The target was a bacterial protein containing a blue (type 1) copper domain. Its binding site consisted mostly of loops, with a few strand and helix residues alongside.

Target sequence: MPHTLTDDPTKAAKPSDAALPSGAQAWDSGQLNGGQSFSHTFDTPGDYTYFCIPHESLGMVGHITVTP

Starting antibody Fv: VH: EVQLVESGGGLIQPGGSLRLSCSASEFPLNDGATTWVRQAPGKGLEWVSIITRNDDISYADSVKGRFSISRDDSRNTLYLQMNSLRAEDTAVYYCARYQYFPSPFRPPELFVIWGQGTMVTVSS VL: QSALTQPPSASGSPGQSVTISCTGTRSEFGDYQLLSWYQQHPGKAPKLIISEASIRASGVPARFSGSKSGNRASLTVSGLQTEDEADYYCSSLNLINYVEVFGTGTKVTVL

Predicted structure:
């Protein structure tokens, strides 16, 4: 079953499912299959909201808080 | 407690209408996708309808044009309007909520909450 | 919308294993098909056992396992216990058109 980790407002069906702190760039893991992983460096502190493209409709939305 | 409770079932004659309700406690229904699944006495599970978090709606072929699903977020309640009821619609009707939880460090997990069902009997 | 095919029944003695098949078409077993297994005891609502063909739901014992190959999924219950006596259903949810199809169901009897 494919998954993504996506924080890109242009790809979200609901605006609230992708959020970035001011100055942060969008990111998207692309398709992840079983056993695959995605690494991302958070240079901008703040609150991130991200989602899975295939499972957004089932509520696969996550939150990360990055501290300085 | 976290639960789903269905109501509105009963005895109805063929051609009649009923509206089923499914109320959620301690979580918002619109956090995931919500479905109706029915089970005729002594029979298996049959999917009826879904409304997703993104308001995608679909119906089983056996109920299209007769049944209508909706969700009222202010009441935190899922509905199934059933019109033109037939004897073959006789079943226990369950509501269920599907929600995926993401994790950056492990595979995502699906959770499904079911209600205990409400009985609809369509008989002349 | 045809149901997924399951054997009507399966049985085993305590401690043995049973395997339940679930067979459909290519479209019901594709990449964007969420394949699940549910357990249902008499008079109770179904309970999720397996999602994505092989991922155990939270709190489900390790003796439950699932797999998928081609148009066929399998649920194996190893080390059968009396409480495993129940009906088991597979399901496939299409994440493109949101149509779901349940299997015909399998009654597992613990002898």
């Amino acid at each position: 079953m494919p998954h993504t980790l996506t924080d890109d407002p242009t790809k979200a069906a609901k605006p609230s499912d992708a959020a970035l702190p001011s100055g942060a760039q969008a990111w998207d893991s692309g398709q992840l299959n079983g056993g695959q992983s995605f690494s991302h460096t958070f240079d901008t502190p703040g609150d991130y909201t991200y989602f899975c493209i295939p499972h957004e409709s089932l509520g696969m939305v996550g939150h990360i808080t990055v501290t300085p | 407690e976290v639960q789903l409770v269905e109501s509105g079932g009963g005895l109805i004659q063929p051609g009649g209408s009923l509206r089923l309700s499914c109320s959620a406690s301690e979580f918002p229904l619109n956090d995931g996708a919500t479905t109706w699944v029915r089970q005729a006495p002594g029979k298996g599970l049959e999917w009826v309808s879904i409304i997703t978090r993104n308001d995608d709606i679909s119906y089983a072929d056996s109920v299209k044009g007769r049944f209508s699903i909706s969700r009222d977020d202010s009441r935190n309640t899922l509905y199934l309007q059933m019109n033109s009821l037939r004897a073959e619609d006789t079943a226990v009707y369950y509501c269920a909520r599907y929600q995926y939880f993401p994790s950056p460090f492990r595979p995502p997990e699906l959770f499904v909450i079911w209600g205990q069902g409400t009985m609809v009997t369509v008989s002349s | 919308q045809s149901a997924l095919t399951q054997p009507p029944s399966a049985s085993g003695s305590p401690g043995q294993s049973v395997t339940i098949s679930c067979t459909g078409t290519r479209s019901e077993f594709g990449d964007y098909q969420l394949l699940s297994w549910y357990q249902q005891h008499p008079g109770k609502a179904p309970k999720l056992i397996i999602s994505e063909a092989s991922i155990r739901a939270s709190g489900v014992p390790a003796r439950f396992s699932g797999s998928k190959s081609g148009n066929r999924a399998s649920l194996t219950v190893s080390g059968l216990q009396t409480e495993d006596e129940a009906d088991y259903y597979c399901s496939s949810l299409n994440l493109i058109n949101y149509v779901e199809v349940f299997g015909t169901g399998t009654k597992v009897t613990v002898l």

The structures and binding effects described here are predictions, and none of these antibodies was made or tested. Numbering is sequential along each chain. Antibody residues are marked heavy or light, and unmarked residues belong to the target.

The site centered on the loop from Pro54 to Met60, with the N-terminal residues, Lys14 and Asp17 nearby. Each design was compared with its parent sequence, the best one up to that point.

## Design 1: heavy Y98V

Heavy Y98V, in CDR-H3, ranked level with the parent sequence. Tyrosine and the smaller valine both only grazed Leu58, so the ring apparently contributed little.

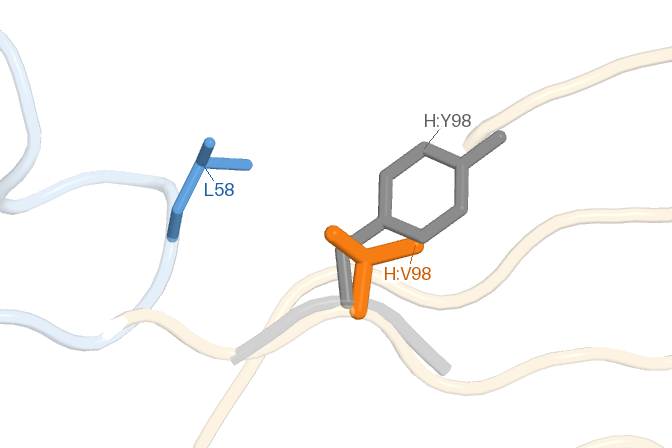
Heavy Y98V near Leu58, with the old side chain in gray, the new one in orange and the target in blue. In every panel, a dashed line is a polar contact in that particular model; a bond that most other predictions lack is treated as absent in the text.

## Design 2: heavy Y98R, light Y32F

Combining heavy Y98R with light Y32F left the ranking essentially unchanged. Heavy Arg98 remained at the fringe of Leu58. In CDR-L1, light Phe32 lay against Pro2 and Pro54 as tyrosine had, a contact that needs no hydroxyl.

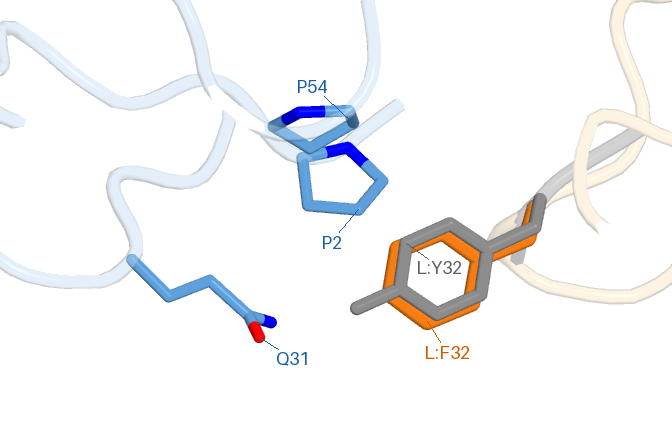
Light Y32F with Pro2, Gln31 and Pro54.

## Design 3: light Y98P

Light Y98P, in CDR-L3, ranked worse. The tyrosine had rested against Ser57 and hydrogen-bonded to it, whereas proline made no lasting contact. Heavy Tyr100 also lost touch with His3. These losses probably explained the drop, and the mutation was discarded.

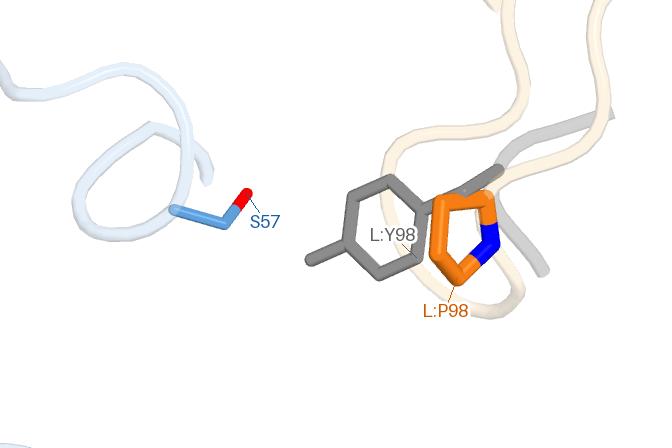
Light Y98P beside Ser57.

## Design 4: heavy R53H, heavy Y100M

Heavy R53H and Y100M together ranked better and became the new parent sequence. In CDR-H2, heavy Arg53 had formed a salt bridge with Asp17. Histidine replaced it with a hydrogen bond, added a backbone hydrogen bond involving Lys14 and lay against Glu56, while keeping the backbone pairing with Ser57.

In CDR-H3, heavy Met100 gave up His3 but retained His55, Leu58, Met60 and the backbone hydrogen bond to Leu58. Its flexible, nonpolar side chain may have fitted this largely hydrophobic patch more easily. Elsewhere, heavy Asn54 shifted from Ser57 to Ala13, and light Tyr98 lost its hydrogen bond. This design alone could not divide the credit between the mutations.

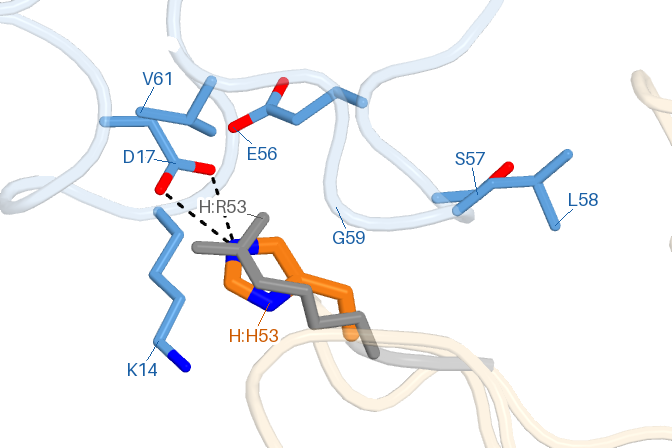
Heavy R53H with Lys14, Asp17, Glu56 and Ser57.

## Design 5: light Y32F, light L34I

Light Y32F with L34I, both in CDR-L1, ranked no differently. The ring again covered Pro2 and Pro54. Light Leu34 had leaned on Met1, while isoleucine merely brushed Met1, His55 and Leu58. Heavy Pro102 also lost Tyr50, without evident cost.

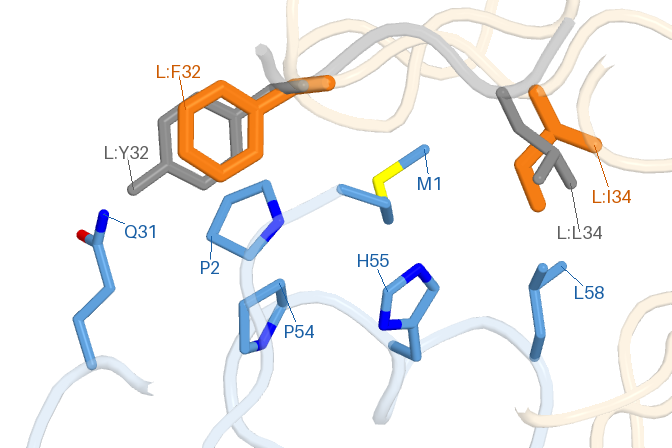
Light Y32F and L34I with Met1, Pro2, Pro54, His55 and Leu58.

## Design 6: heavy F101Y

The ranking held steady with heavy F101Y. Either ring made only glancing contact with Met60, and the added hydroxyl found no partner on the target.

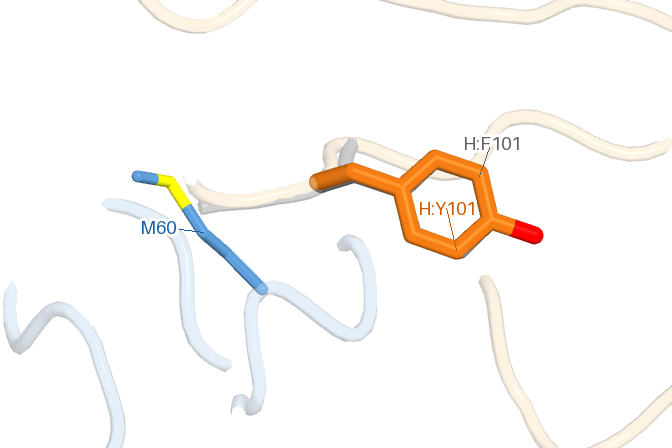
Heavy F101Y near Met60.

## Design 7: heavy G32P, light Y98P

Heavy G32P, in CDR-H1, and light Y98P together tied with the parent sequence. Neither proline held on to the target, and heavy Met100 lost its backbone bond to Leu58. Possibly in compensation, heavy Asn30 hydrogen-bonded to the Val61 backbone and heavy Asp31 formed a salt bridge with Lys14. Light Tyr98 also had less to lose than in design 3, since its hydrogen bond was already gone.

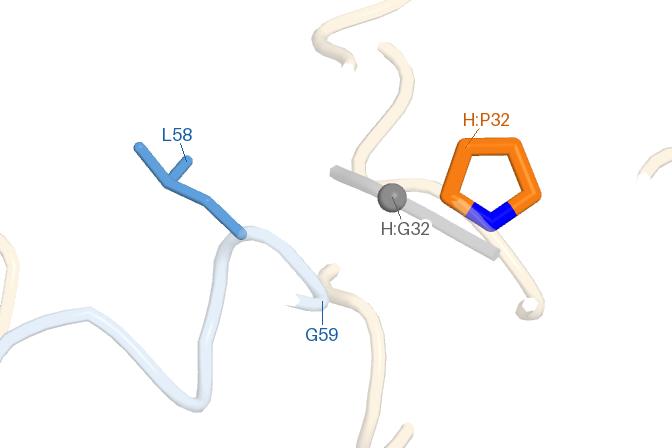
Heavy G32P near Leu58 and Gly59.

## Design 8: heavy N54D, heavy Q99E

Two acidic mutations, heavy N54D and Q99E, made no clear difference to the ranking. Heavy Asp54 kept the Ala13 contact but brought a negative charge close to Glu56. Heavy Glu99, like the glutamine, only skimmed Leu58 and Gly59. Neither charge gained a complementary partner.

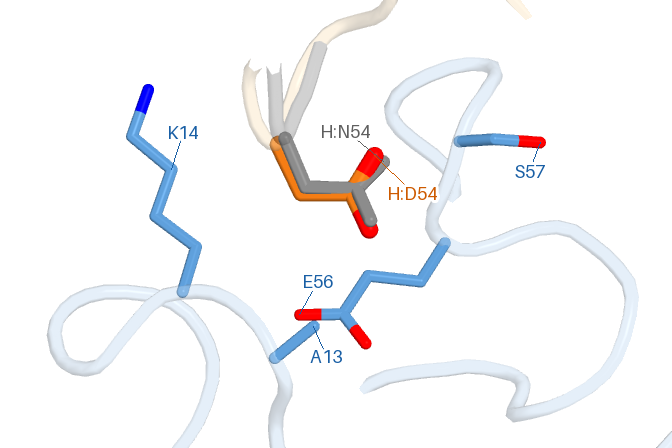
Heavy N54D with Ala13, Lys14, Glu56 and Ser57.

## Design 9: heavy M100R, heavy P108L

With heavy M100R and P108L, the design ranked worse. Arginine hydrogen-bonded to His55 and kept the backbone bond to Leu58, but no longer nestled against that leucine. Heavy Leu108 lost the proline's contacts with His3 and Met60. A charge beside a hydrophobic patch, the lost proline contacts or both may have been responsible.

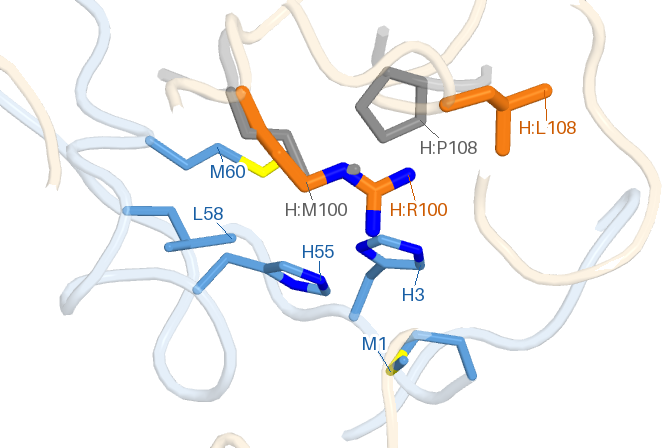
Heavy M100R and P108L with His3, His55, Leu58 and Met60.

## Design 10: heavy P102S

Heavy P102S ranked on a par with the parent sequence. This CDR-H3 proline had touched Tyr50, Met60 and Val61, whereas serine scarcely reached Met60. The proline's contacts therefore seemed to be worth little.

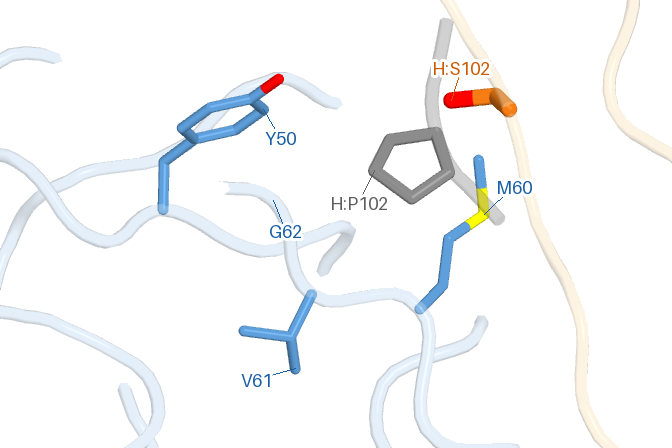
Heavy P102S with Tyr50, Met60 and Val61.

## Design 11: heavy P108S, light L95I

Heavy P108S plus light L95I neither raised nor lowered the ranking. Serine kept Met60 but released His3. In CDR-L3, isoleucine stayed on His55 and exchanged Met1 and Leu58 for Pro54. New contacts from heavy Asn54 to Glu56 and Ser57 may have helped offset the losses.

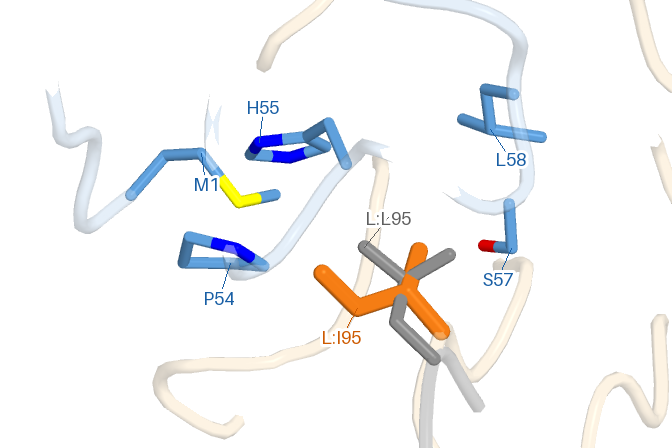
Light L95I with Met1, Pro54, His55 and Leu58.

## Design 12: heavy G32A

Heavy G32A left the ranking where it was. Alanine, like glycine, sat at the margin of Ser57 and Leu58. Heavy Asn54 gained contact with Glu56 and Ser57, but heavy Tyr98 drew back from Leu58 and heavy Arg71 approached the similarly charged Lys14.

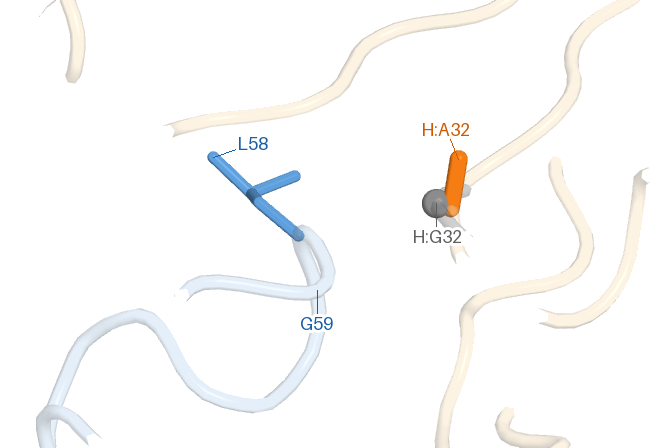
Heavy G32A near Leu58 and Gly59.

## Design 13: light D31L

Light D31L ranked much like the parent sequence. Aspartate and leucine both rested on Pro2, suggesting that this CDR-L1 contact was indifferent to charge.

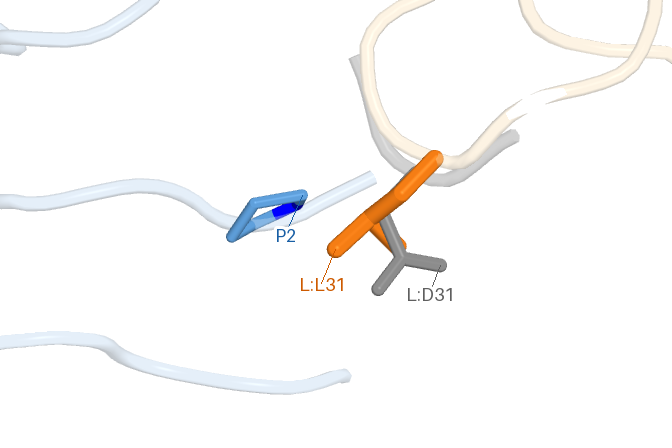
Light D31L beside Pro2.

## Design 14: light L34P

Light L34P ranked better and was carried forward. Proline touched Met1 and Leu58 only lightly, so its own contacts did not explain the gain. Around it, light Tyr32 gained a hydrogen bond to Gln31, heavy Met100 reached His3 and heavy Asn54 returned to Ser57. Proline restricts the backbone and may have positioned CDR-L1 in a way that leucine and isoleucine did not.

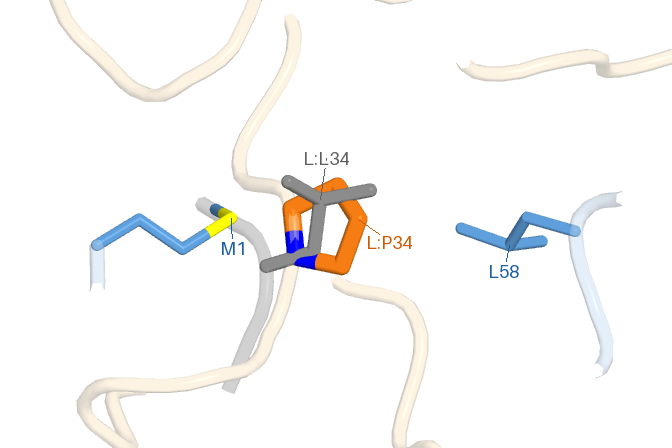
Light L34P with Met1 and Leu58.

## Design 15: heavy Q99L

No real change in rank followed heavy Q99L. Leucine settled against Gly59, which glutamine had only grazed, and heavy Asn54 picked up Glu56. These additions were apparently too minor to matter.

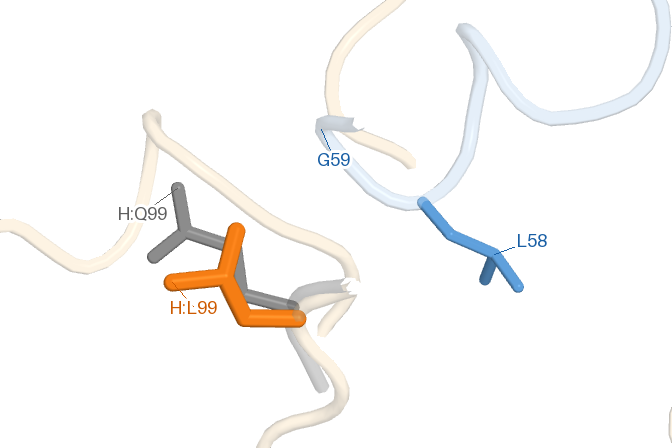
Heavy Q99L with Leu58 and Gly59.

## Design 16: heavy A33Y

Heavy A33Y, in CDR-H1, ranked far worse. Alanine had sat just within reach of Ser57 and Leu58, and tyrosine pressed directly against Leu58. Heavy Met100 lost both its packing and its backbone bond with that leucine, along with its His3 contact. The bulky ring probably crowded the center of the interface. New hydrogen bonds from light Glu52 to His55 and light Tyr98 to Ser57 did not compensate.

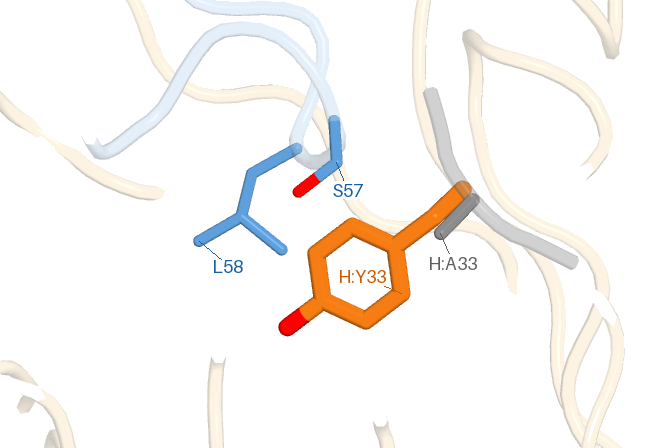
Heavy A33Y with Ser57 and Leu58.

## Design 17: heavy M100Y

Heavy M100Y, which restored the starting residue, ranked worse. Tyrosine kept His55, Leu58, Met60 and the backbone bond, but lacked methionine's contacts with Met1 and His3. Light Tyr32 lost its hydrogen bonds with Gln31 and His55, although light Glu52 gained one to His55. This single mutation supported a preference for methionine, at least in this parent sequence.

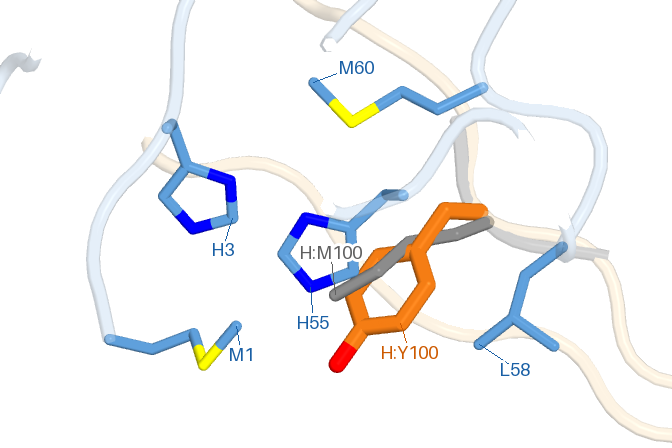
Heavy M100Y with Met1, His3, His55, Leu58 and Met60.

## Design 18: heavy P102F

Heavy P102F ranked better and was kept, even though heavy Met100 lost His3. Phenylalanine retained the proline's contacts with Tyr50, Met60 and Val61 and extended to Leu5, Phe51, Cys52 and Gly62. Its broad ring probably covered a hydrophobic surface that proline and serine were too small to exploit.

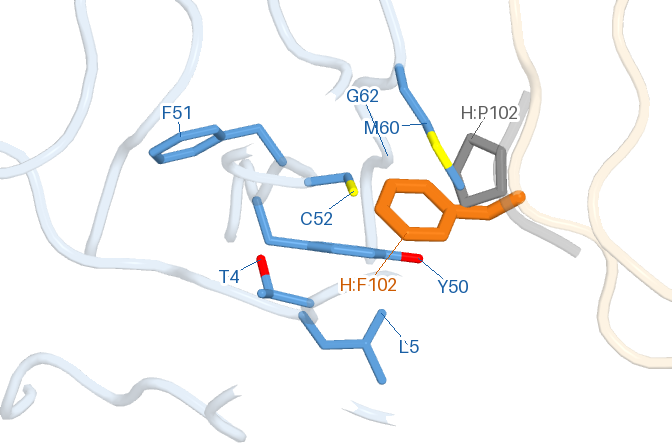
Heavy P102F with Leu5, Tyr50, Phe51, Cys52, Met60 and Gly62.

## What the target wanted

The best design carried heavy R53H, Y100M and P102F with light L34P. It ranked far better than the start, with moderate confidence in its predicted interface.

Final sequence: VH: EVQLVESGGGLIQPGGSLRLSCSASEFPLNDGATTWVRQAPGKGLEWVSIITHNDDISYADSVKGRFSISRDDSRNTLYLQMNSLRAEDTAVYYCARYQMFFSPFRPPELFVIWGQGTMVTVSS VL: QSALTQPPSASGSPGQSVTISCTGTRSEFGDYQPLSWYQQHPGKAPKLIISEASIRASGVPARFSGSKSGNRASLTVSGLQTEDEADYYCSSLNLINYVEVFGTGTKVTVL

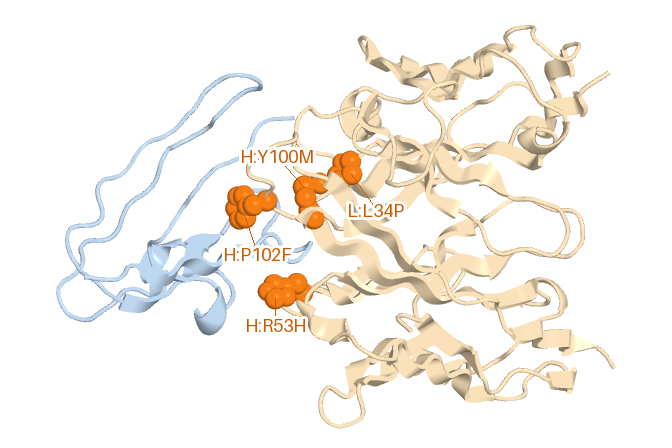
The final complex, with the target in pale blue, the antibody in pale orange and the mutated side chains as orange spheres.

The predictions favored gripping the Pro54 to Met60 loop through backbone hydrogen bonds and nonpolar packing. At heavy 100 they preferred flexible methionine against His55, Leu58 and Met60, and at heavy 102 a large aromatic ring reaching the strands around Tyr50 and Val61. Histidine at heavy 53 suited the polar region of Lys14, Asp17 and Ser57, though that mutation was never tried alone.

On the light chain, the predictions favored proline at 34 and retained a ring at 32 against Pro2 and Pro54. Light Leu95 and Tyr98 supported the central loop. Heavy 98, 99 and 101 and light 31 tolerated the mutations tried but offered no gain.

Above all, the predictions argued against bulk at heavy 33. They also disfavored tyrosine at heavy 100, arginine there combined with leucine at heavy 108, and proline at light 98 when the tyrosine was hydrogen-bonded to Ser57.